Tuning a minibinder against an anti-sigma factor antagonist

The surface covered by the binder was a mostly helical patch on an anti-sigma factor antagonist from Rubrobacteraceae, where hydrophobic side chains lay among small polar residues and arginines. The binder, a 91-residue minibinder, met it with its second and third helices.

Target sequence, possibly a single domain of the protein: MDLHTAPKFQGAVERAAENESVGAVVVDLEEVAFMDSTALSSLMRSKDTLDQRGISLRLAAPSRAVERIFSVTGFQDYFDIFPSREAAIPA

Starting binder sequence: MEKQLRKLSKKFRKAAARILKKAKKAKGKNLREQKEEAVFELRAQLIHAAFAMMAVADANGAGDPENEALARRFVRKLRKRMKKVEKEILN

Here is the predicted structure of the unmutated complex.
């Protein structure tokens, strides 16, 4: 178990909250080395919550390990995934 | 390792059936919210099953592409099952 996953994931969510004023929340996954099933389920719940508020959830720069998780589960279609933080920011 | 994957597949199907049965019994003014929660629970169950199946593949030789491909085929079958159950929940 990665005991440090929660703090890095929480930090990414906090950075994403800073962009709320533009109608999108960008979660930068660049430094997220691992994501367990609970973390992915929580991210899915967050997307549902933001959708209800009319705010898009955008995921940026997932690592190879995180991309594998999205590929295996097929939930890359559920999320808006971008190769970089810059690409995820709405025009 | 295929026997382990079949066992995990059976566990998911049982959970999906339980979730569907519970959703079909939903009544009252919160019907839509109960159906949406059921869909979330179903997706969370798929995520848990996918992680377990990939863990089985890794336990039988981390990085082995044939083991990963077999596990991915099982997850794809579960994802198709999940989509069918989602439609039955949402009617």
């Amino acid at each position: 178990m990665d005991l440090h996953t929660a703090p890095k994931f929480q930090g990414a969510v906090e950075r994403a909250a800073e962009n709320e004023s533009v109608g999108a929340v960008v979660v930068d996954l660049e430094e997220v080395a691992f994501m367990d099933s609970t973390a992915l389920s929580s991210l899915m719940r967050s997307k549902d919550t933001l959708d209800q508020r009319g705010i898009s959830l955008r995921l940026a720069a997932p690592s190879r390990a995180v991309e594998r998780i999205f590929s295996v589960t097929g939930f890359q279609d559920y999320f808006d995934i971008f190769p970089s933080r810059e690409a995820a920011i709405p025009a | 390792m295929e026997k382990q994957l079949r066992k995990l597949s059976k566990k998911f199907r049982k959970a999906a059936a339980r979730i569907l049965k519970k959703a079909k019994k939903a009544k009252g003014k919160n019907l839509r919210e109960q159906k949406e929660e059921a869909v979330f629970e179903l997706r969370a169950q798929l995520i848990h099953a996918a992680f377990a199946m990939m863990a089985v593949a890794d336990a039988n030789g981390a990085g082995d592409p044939e083991n990963e491909a077999l596990a991915r085929r099982f997850v794809r079958k579960l994802r198709k099952r999940m989509k069918k159950v989602e439609k039955e929940i949402l009617n």

All structures were computed, and the effect of each change was inferred from the predicted interface rather than measured. Each variant was built on and compared with the best design so far, called the incumbent.

The first variant made the change F40P in helix 2, where the binder's phenylalanine lay against target M44 and R45. Predicted affinity held about level. Proline only grazed target R45 and D48, and binder R43 lost contact with M44. Since proline also tends to disturb helices, this tolerance suggested that the ring contributed little.

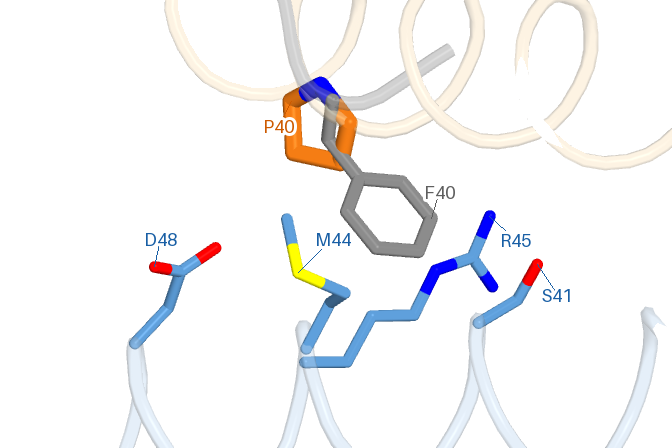
F40P near target M44, R45 and D48, with the old side chain gray, the new one orange and target residues blue. In every panel, a dashed line is a polar contact in that particular model; the description keeps to bonds found in a majority of the models.

R43K altered a helix 2 arginine that rested on target M44 and F75. The variant was predicted to bind about as well as the incumbent. Lysine kept the M44 contact, although both it and binder M82 were out of touch with F75. Those particular contacts seemed dispensable.

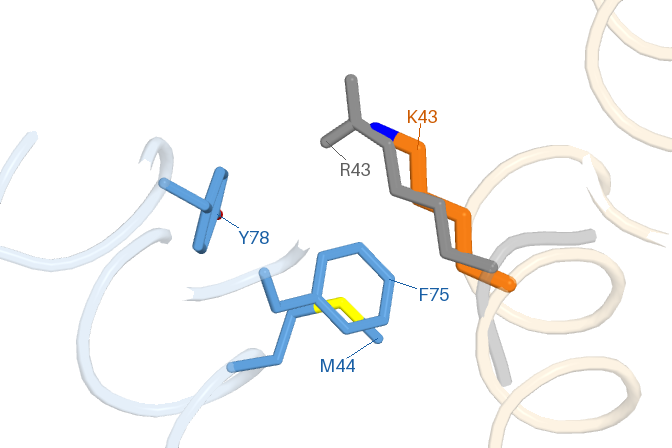
R43K beside target M44, F75 and Y78.

In helix 3, E68S replaced a glutamate that formed a salt bridge with target R68. This change was predicted to diminish binding. Serine, short and uncharged, hardly reached the arginine, and binder R72 lost its hydrogen bond to target S71. The missing charge pair was the likely cause.

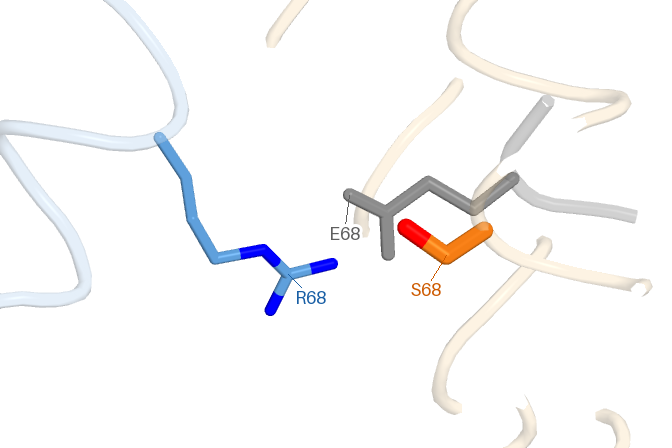
E68S and target R68.

R43E reversed the charge of the binder residue lying on target M44 and F75. In silico, it made no appreciable difference. Glutamate kept both contacts, while binder M82 again left F75. The position probably offered the target its carbon stem, with the charge at the tip mattering little.

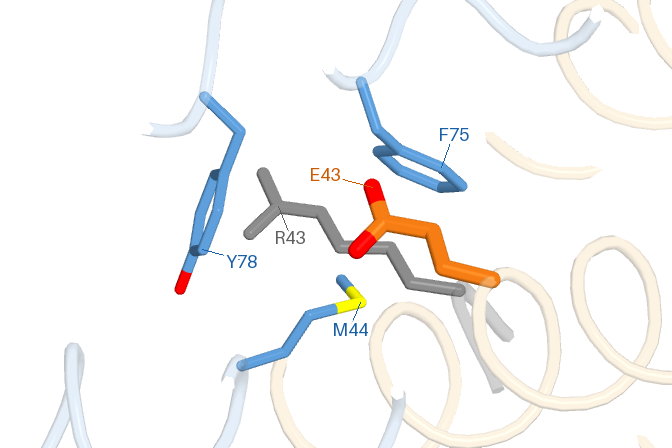
R43E with target M44, F75 and Y78.

With E68P, proline took the place of the binder glutamate paired with target R68. Predicted affinity fell. Proline made no lasting contact, binder M54 left target V72, and the hydrogen bond from binder R72 to target S71 disappeared. Helix strain may have contributed, but the lost salt bridge was common to both proline and serine.

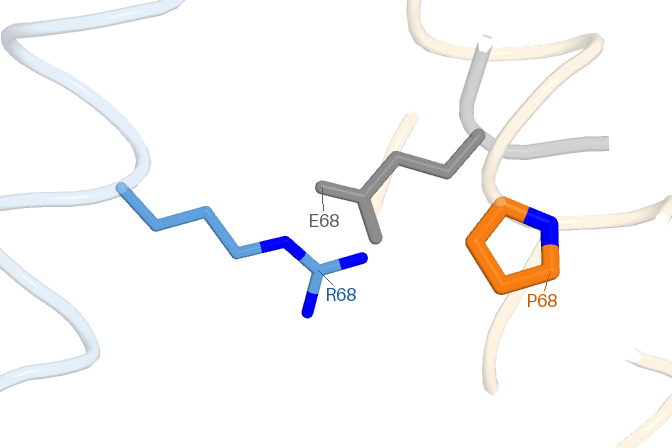
E68P opposite target R68.

R79T shortened a helix 3 residue that lay against target T73 and G74. Predicted binding was essentially unchanged. Threonine still touched T73, and binder M54 slipped off target V72. The arginine's reach seemed unnecessary, and the original incumbent stayed.

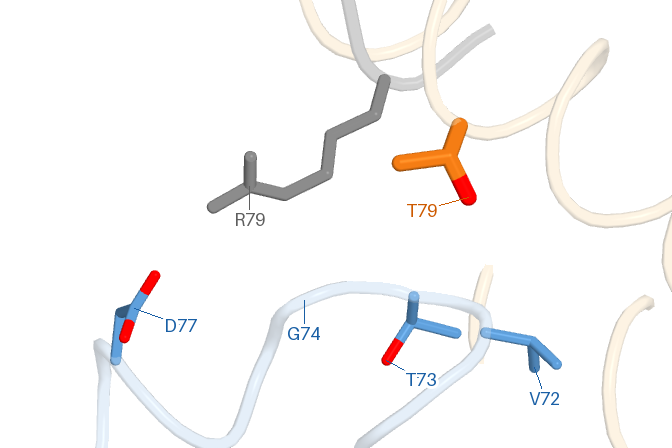
R79T near target V72, T73, G74 and D77.

The next variant combined A71L and R72S in helix 3. The alanine had no steady target contact, while the arginine hydrogen-bonded to target S71, leaned on V72 and sat near the like-charged R68. The pair outperformed the incumbent in silico and was carried forward. Leucine reached target V72, whereas serine made no consistent contact. Added hydrophobic packing or relief of charge repulsion could have explained the gain, and this variant could not separate them.

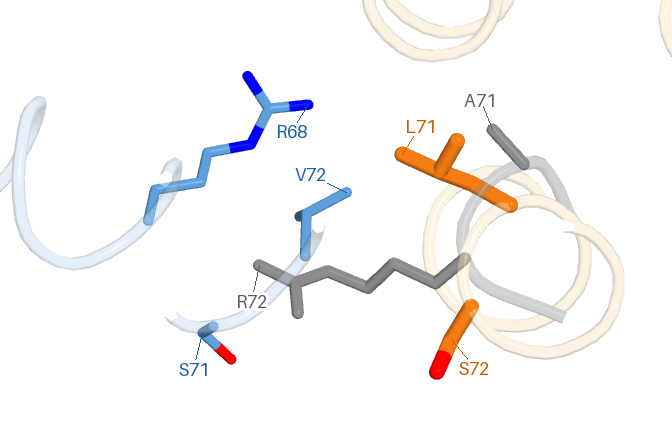
A71L and R72S facing target R68, S71 and V72.

E68L put a hydrophobic side chain in place of the binder's salt bridge to target R68. The variant was predicted to bind worse. Leucine merely brushed the arginine. Although close to glutamate in size and comfortable in a helix, it did not substitute, which again pointed to the negative charge.

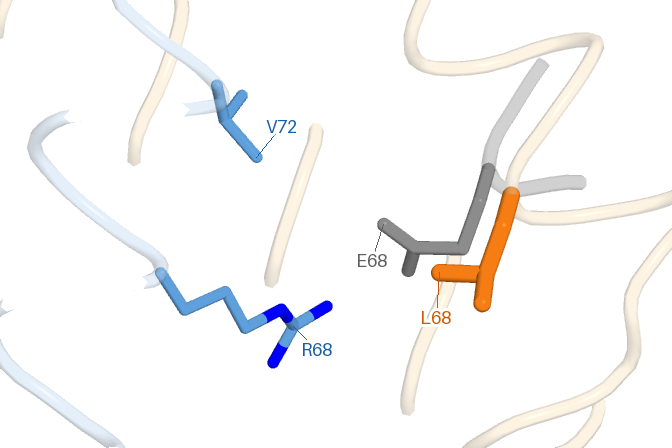
E68L beside target R68 and V72.

F51H exchanged rings in helix 2, where the phenylalanine nestled among target M35, D36, S37 and I69. Predicted affinity dropped. Histidine hydrogen-bonded to the M35 backbone and kept the other contacts, and binder M54 gained one with I69. A smaller, more polar ring probably suited this partly hydrophobic site less well, and the new hydrogen bond did not make up for it.

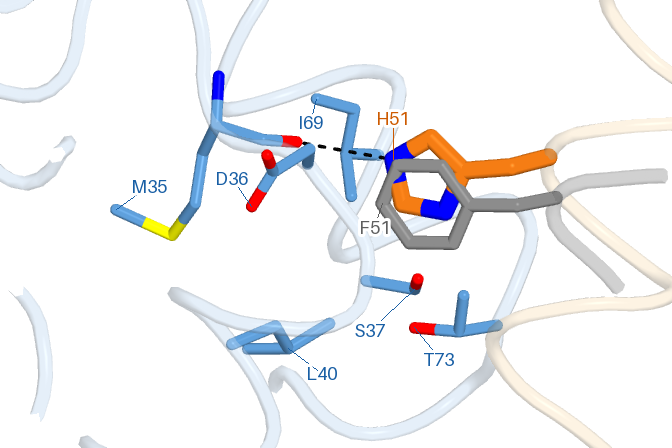
F51H among target M35, D36, S37, L40, I69 and T73.

H48N changed a helix 2 histidine that, in this incumbent, only skimmed target S37. The two designs performed alike in silico. Asparagine hydrogen-bonded to S37, and binder R79 to the backbone of target T73. Such bonds may have gained little over those the same groups could make with water.

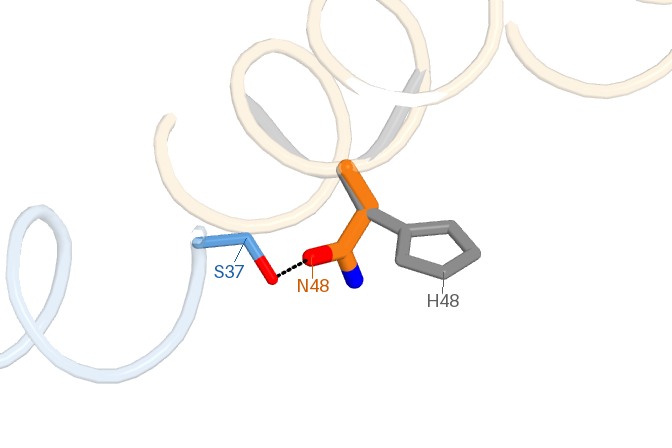
H48N next to target S37.

V75E introduced an acid where a helix 3 valine sat against target V72. Predicted affinity fell sharply. The variant could not be placed reliably on the target, so its contacts were unknown. Forcing a charge against a hydrophobic side chain was a plausible cause.

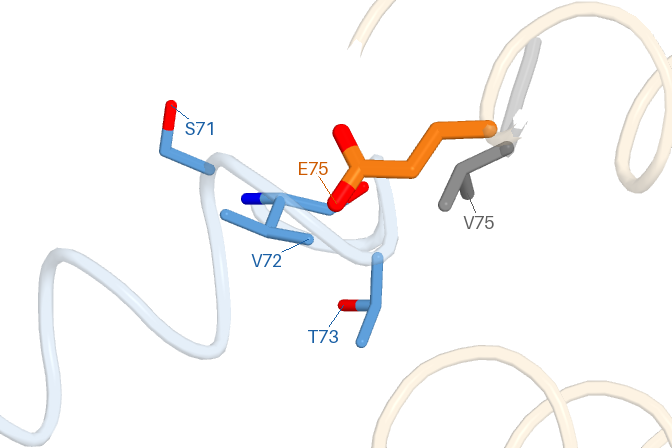
V75E laid onto the earlier design's pose, near target S71, V72 and T73.

D58E and R79I came together, altering a helix 2 aspartate salt-bridged to target R68 and the helix 3 arginine resting on target G74. The combination was predicted to diminish binding greatly. Glutamate, despite keeping the charge, found no steady partner, and isoleucine only grazed target V72, T73 and G74. The earlier tolerance of R79T cast suspicion on the lost salt bridge, but neither change was tested alone.

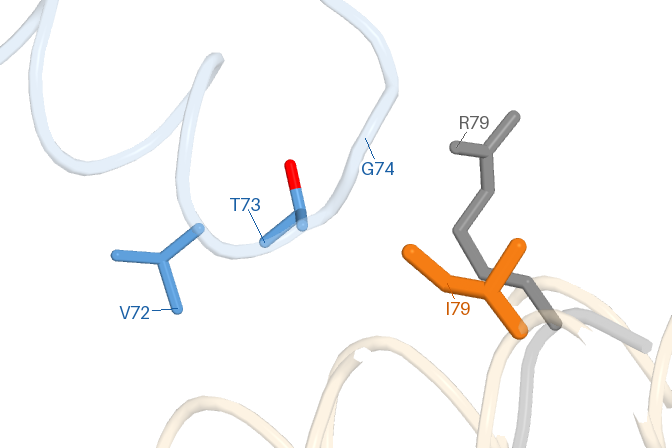
R79I with target V72, T73 and G74.

Another pair, F40Y and V75I, enlarged the binder ring then lying on target S41 and R45 and the binder valine touching target V72. This variant underperformed in silico. Tyrosine kept only R45, isoleucine touched T73 as well as V72, and binder R43 gained a salt bridge with target D48. The contacts did not explain the decline, nor could either change be singled out.

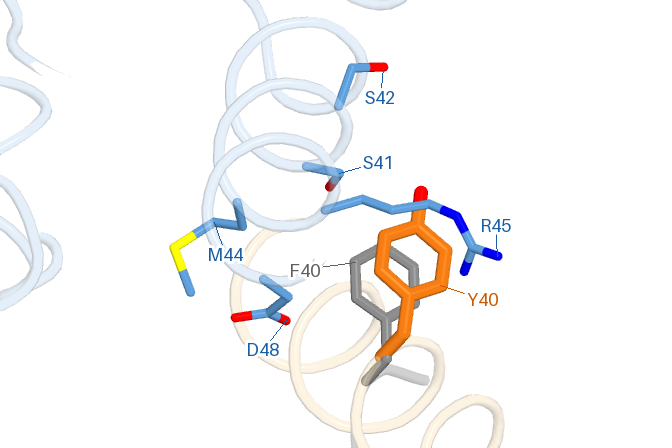
F40Y near target S41, S42, M44, R45 and D48.

V75K placed a positive charge at the binder valine facing target V72. It was predicted to bind far worse. Lysine still touched V72, while binder L46 and A50 gained contacts with target T73, and binder M54 with I69. With both charges faring badly despite these additions, the site appeared to want a compact, nonpolar side chain.

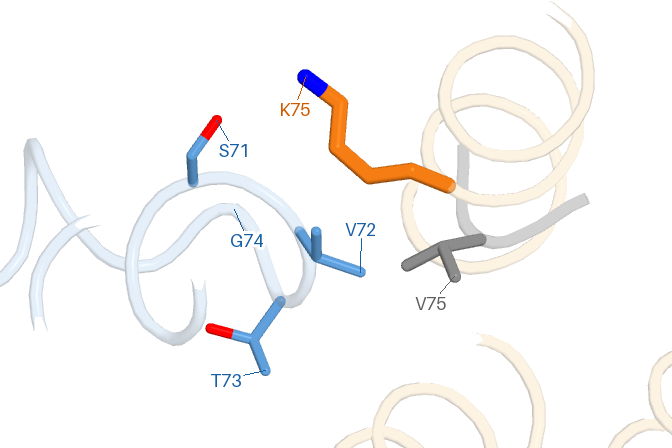
V75K beside target S71, V72, T73 and G74.

A44V enlarged a helix 2 alanine that lightly touched target S41. The change was predicted to boost binding, and the variant became the incumbent. Valine itself only brushed target S41 and M44. Elsewhere, binder A50 met target T73, binder R79 hydrogen-bonded to that residue's backbone, and binder F40 left S41. The benefit may have come from a subtle reseating of the binder, though the contacts gave no firm explanation.

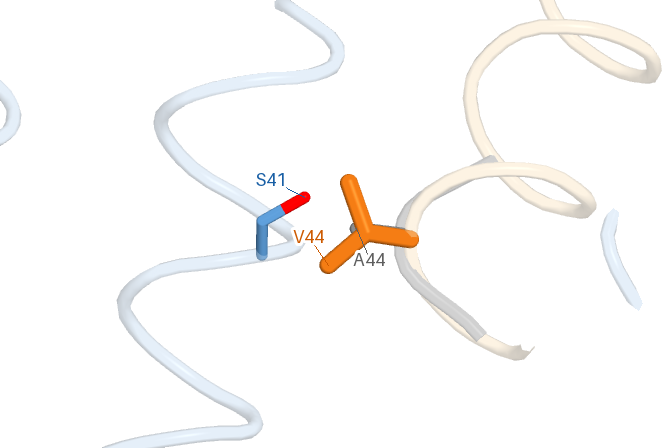
A44V and target S41.

S72R restored the original arginine in place of a binder serine that had no steady contact. Predicted affinity rose, and this change was kept too. Arginine regained its hydrogen bond to target S71 and its contact with V72, while binder V75 lost touch with T73. The restored contacts apparently outweighed the nearby positive charge of target R68. In hindsight, A71L was the likelier source of the earlier pair's gain.

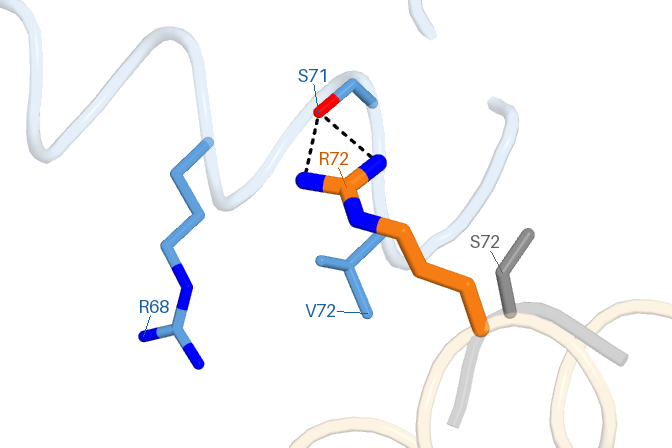
S72R facing target R68, S71 and V72.

E68W put a large aromatic ring at the binder glutamate bridging to target R68. Predicted affinity plunged. Tryptophan lay against target R68 and V72, but binder M54 lost R68 and binder R72 drew away from both. Like the other replacements here it gave up the salt bridge, and its bulk probably displaced useful neighbors as well.

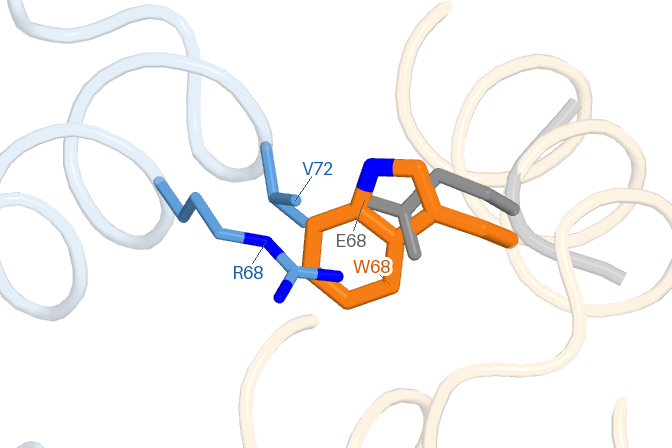
E68W with target R68 and V72.

R72E reversed the charge of the binder arginine that touched target S71 and V72 and lay close to R68. The variant was predicted to bind worse. Glutamate formed no salt bridge with R68, or any other lasting contact. As with serine, the arginine's reach and hydrogen bond were likely missed, and an opposite charge was of little use without a partner.

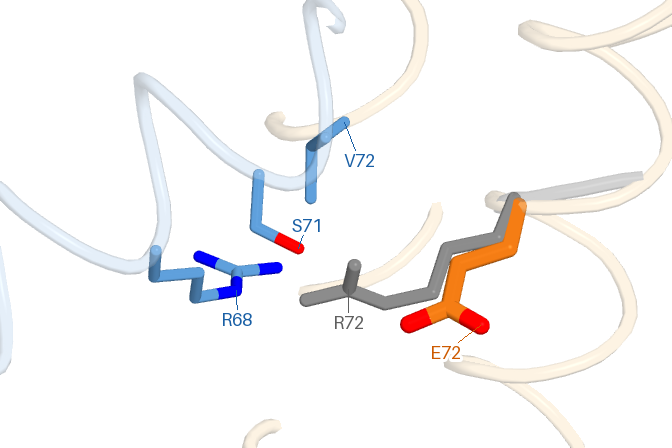
R72E near target R68, S71 and V72.

L46Y enlarged a helix 2 leucine resting on target F75. Predicted affinity stayed about the same. Tyrosine kept F75, touched target T73 and hydrogen-bonded to its backbone, while binder R79 lost its own bond there. Binder R43 left F75, and binder M54 traded target R68 for I69. Gains and losses seemed to cancel, and leucine stayed.

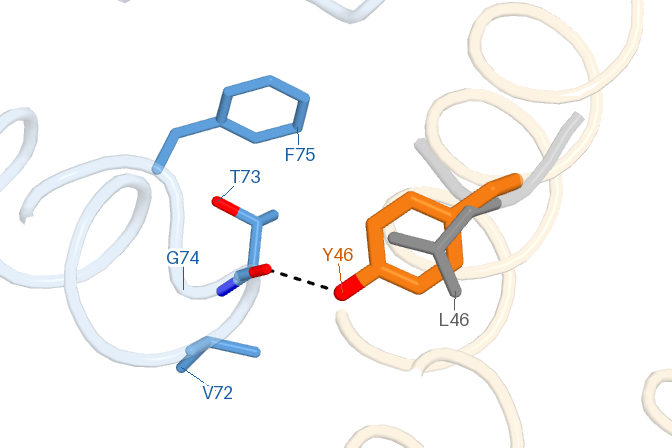
L46Y beside target V72, T73, G74 and F75.

The best design overall was the incumbent left by S72R, which differed from the start only by A44V and A71L. It was predicted to bind far better than the starting design, with a confidently modelled interface.

Final binder sequence: MEKQLRKLSKKFRKAAARILKKAKKAKGKNLREQKEEAVFELRVQLIHAAFAMMAVADANGAGDPENEALLRRFVRKLRKRMKKVEKEILN

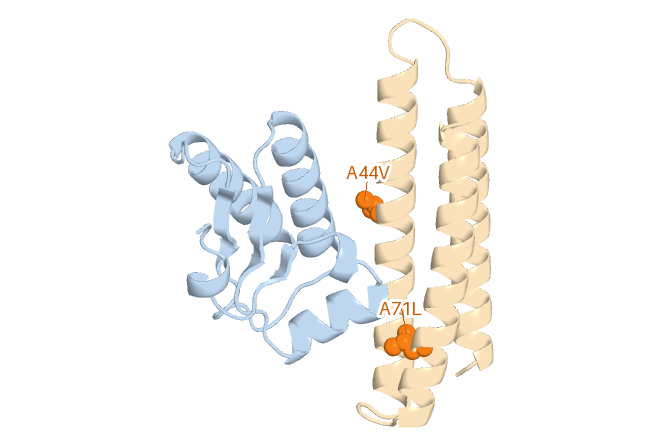
The final complex, with the target pale blue, the binder pale orange and side chains that differ from the start as orange spheres.

The predictions favored a binder that covered the target's hydrophobic residues with nonpolar side chains. Target V72 was best served by a leucine at binder position 71 and a compact valine at 75, with M54 alongside. The site around target M35 and I69 preferred phenylalanine to histidine at binder position 51, and valine beat alanine at 44. Binder I47 lay against target S37, L40, M44 and F75, and binder E37 paired with target R45, but neither was varied.

Among the polar contacts, the predictions favored acids that actually reached target R68: glutamate at binder position 68 and, less certainly, aspartate at 58. Arginine suited binder position 72, where it could bond to target S71 despite the like charge nearby. Binder positions 40, 43, 46, 48 and 79 each accepted a single change without clear gain. The changes to avoid were a charge at binder position 75, a more polar ring at 51, and loss of the acid at 68, especially to a bulky residue.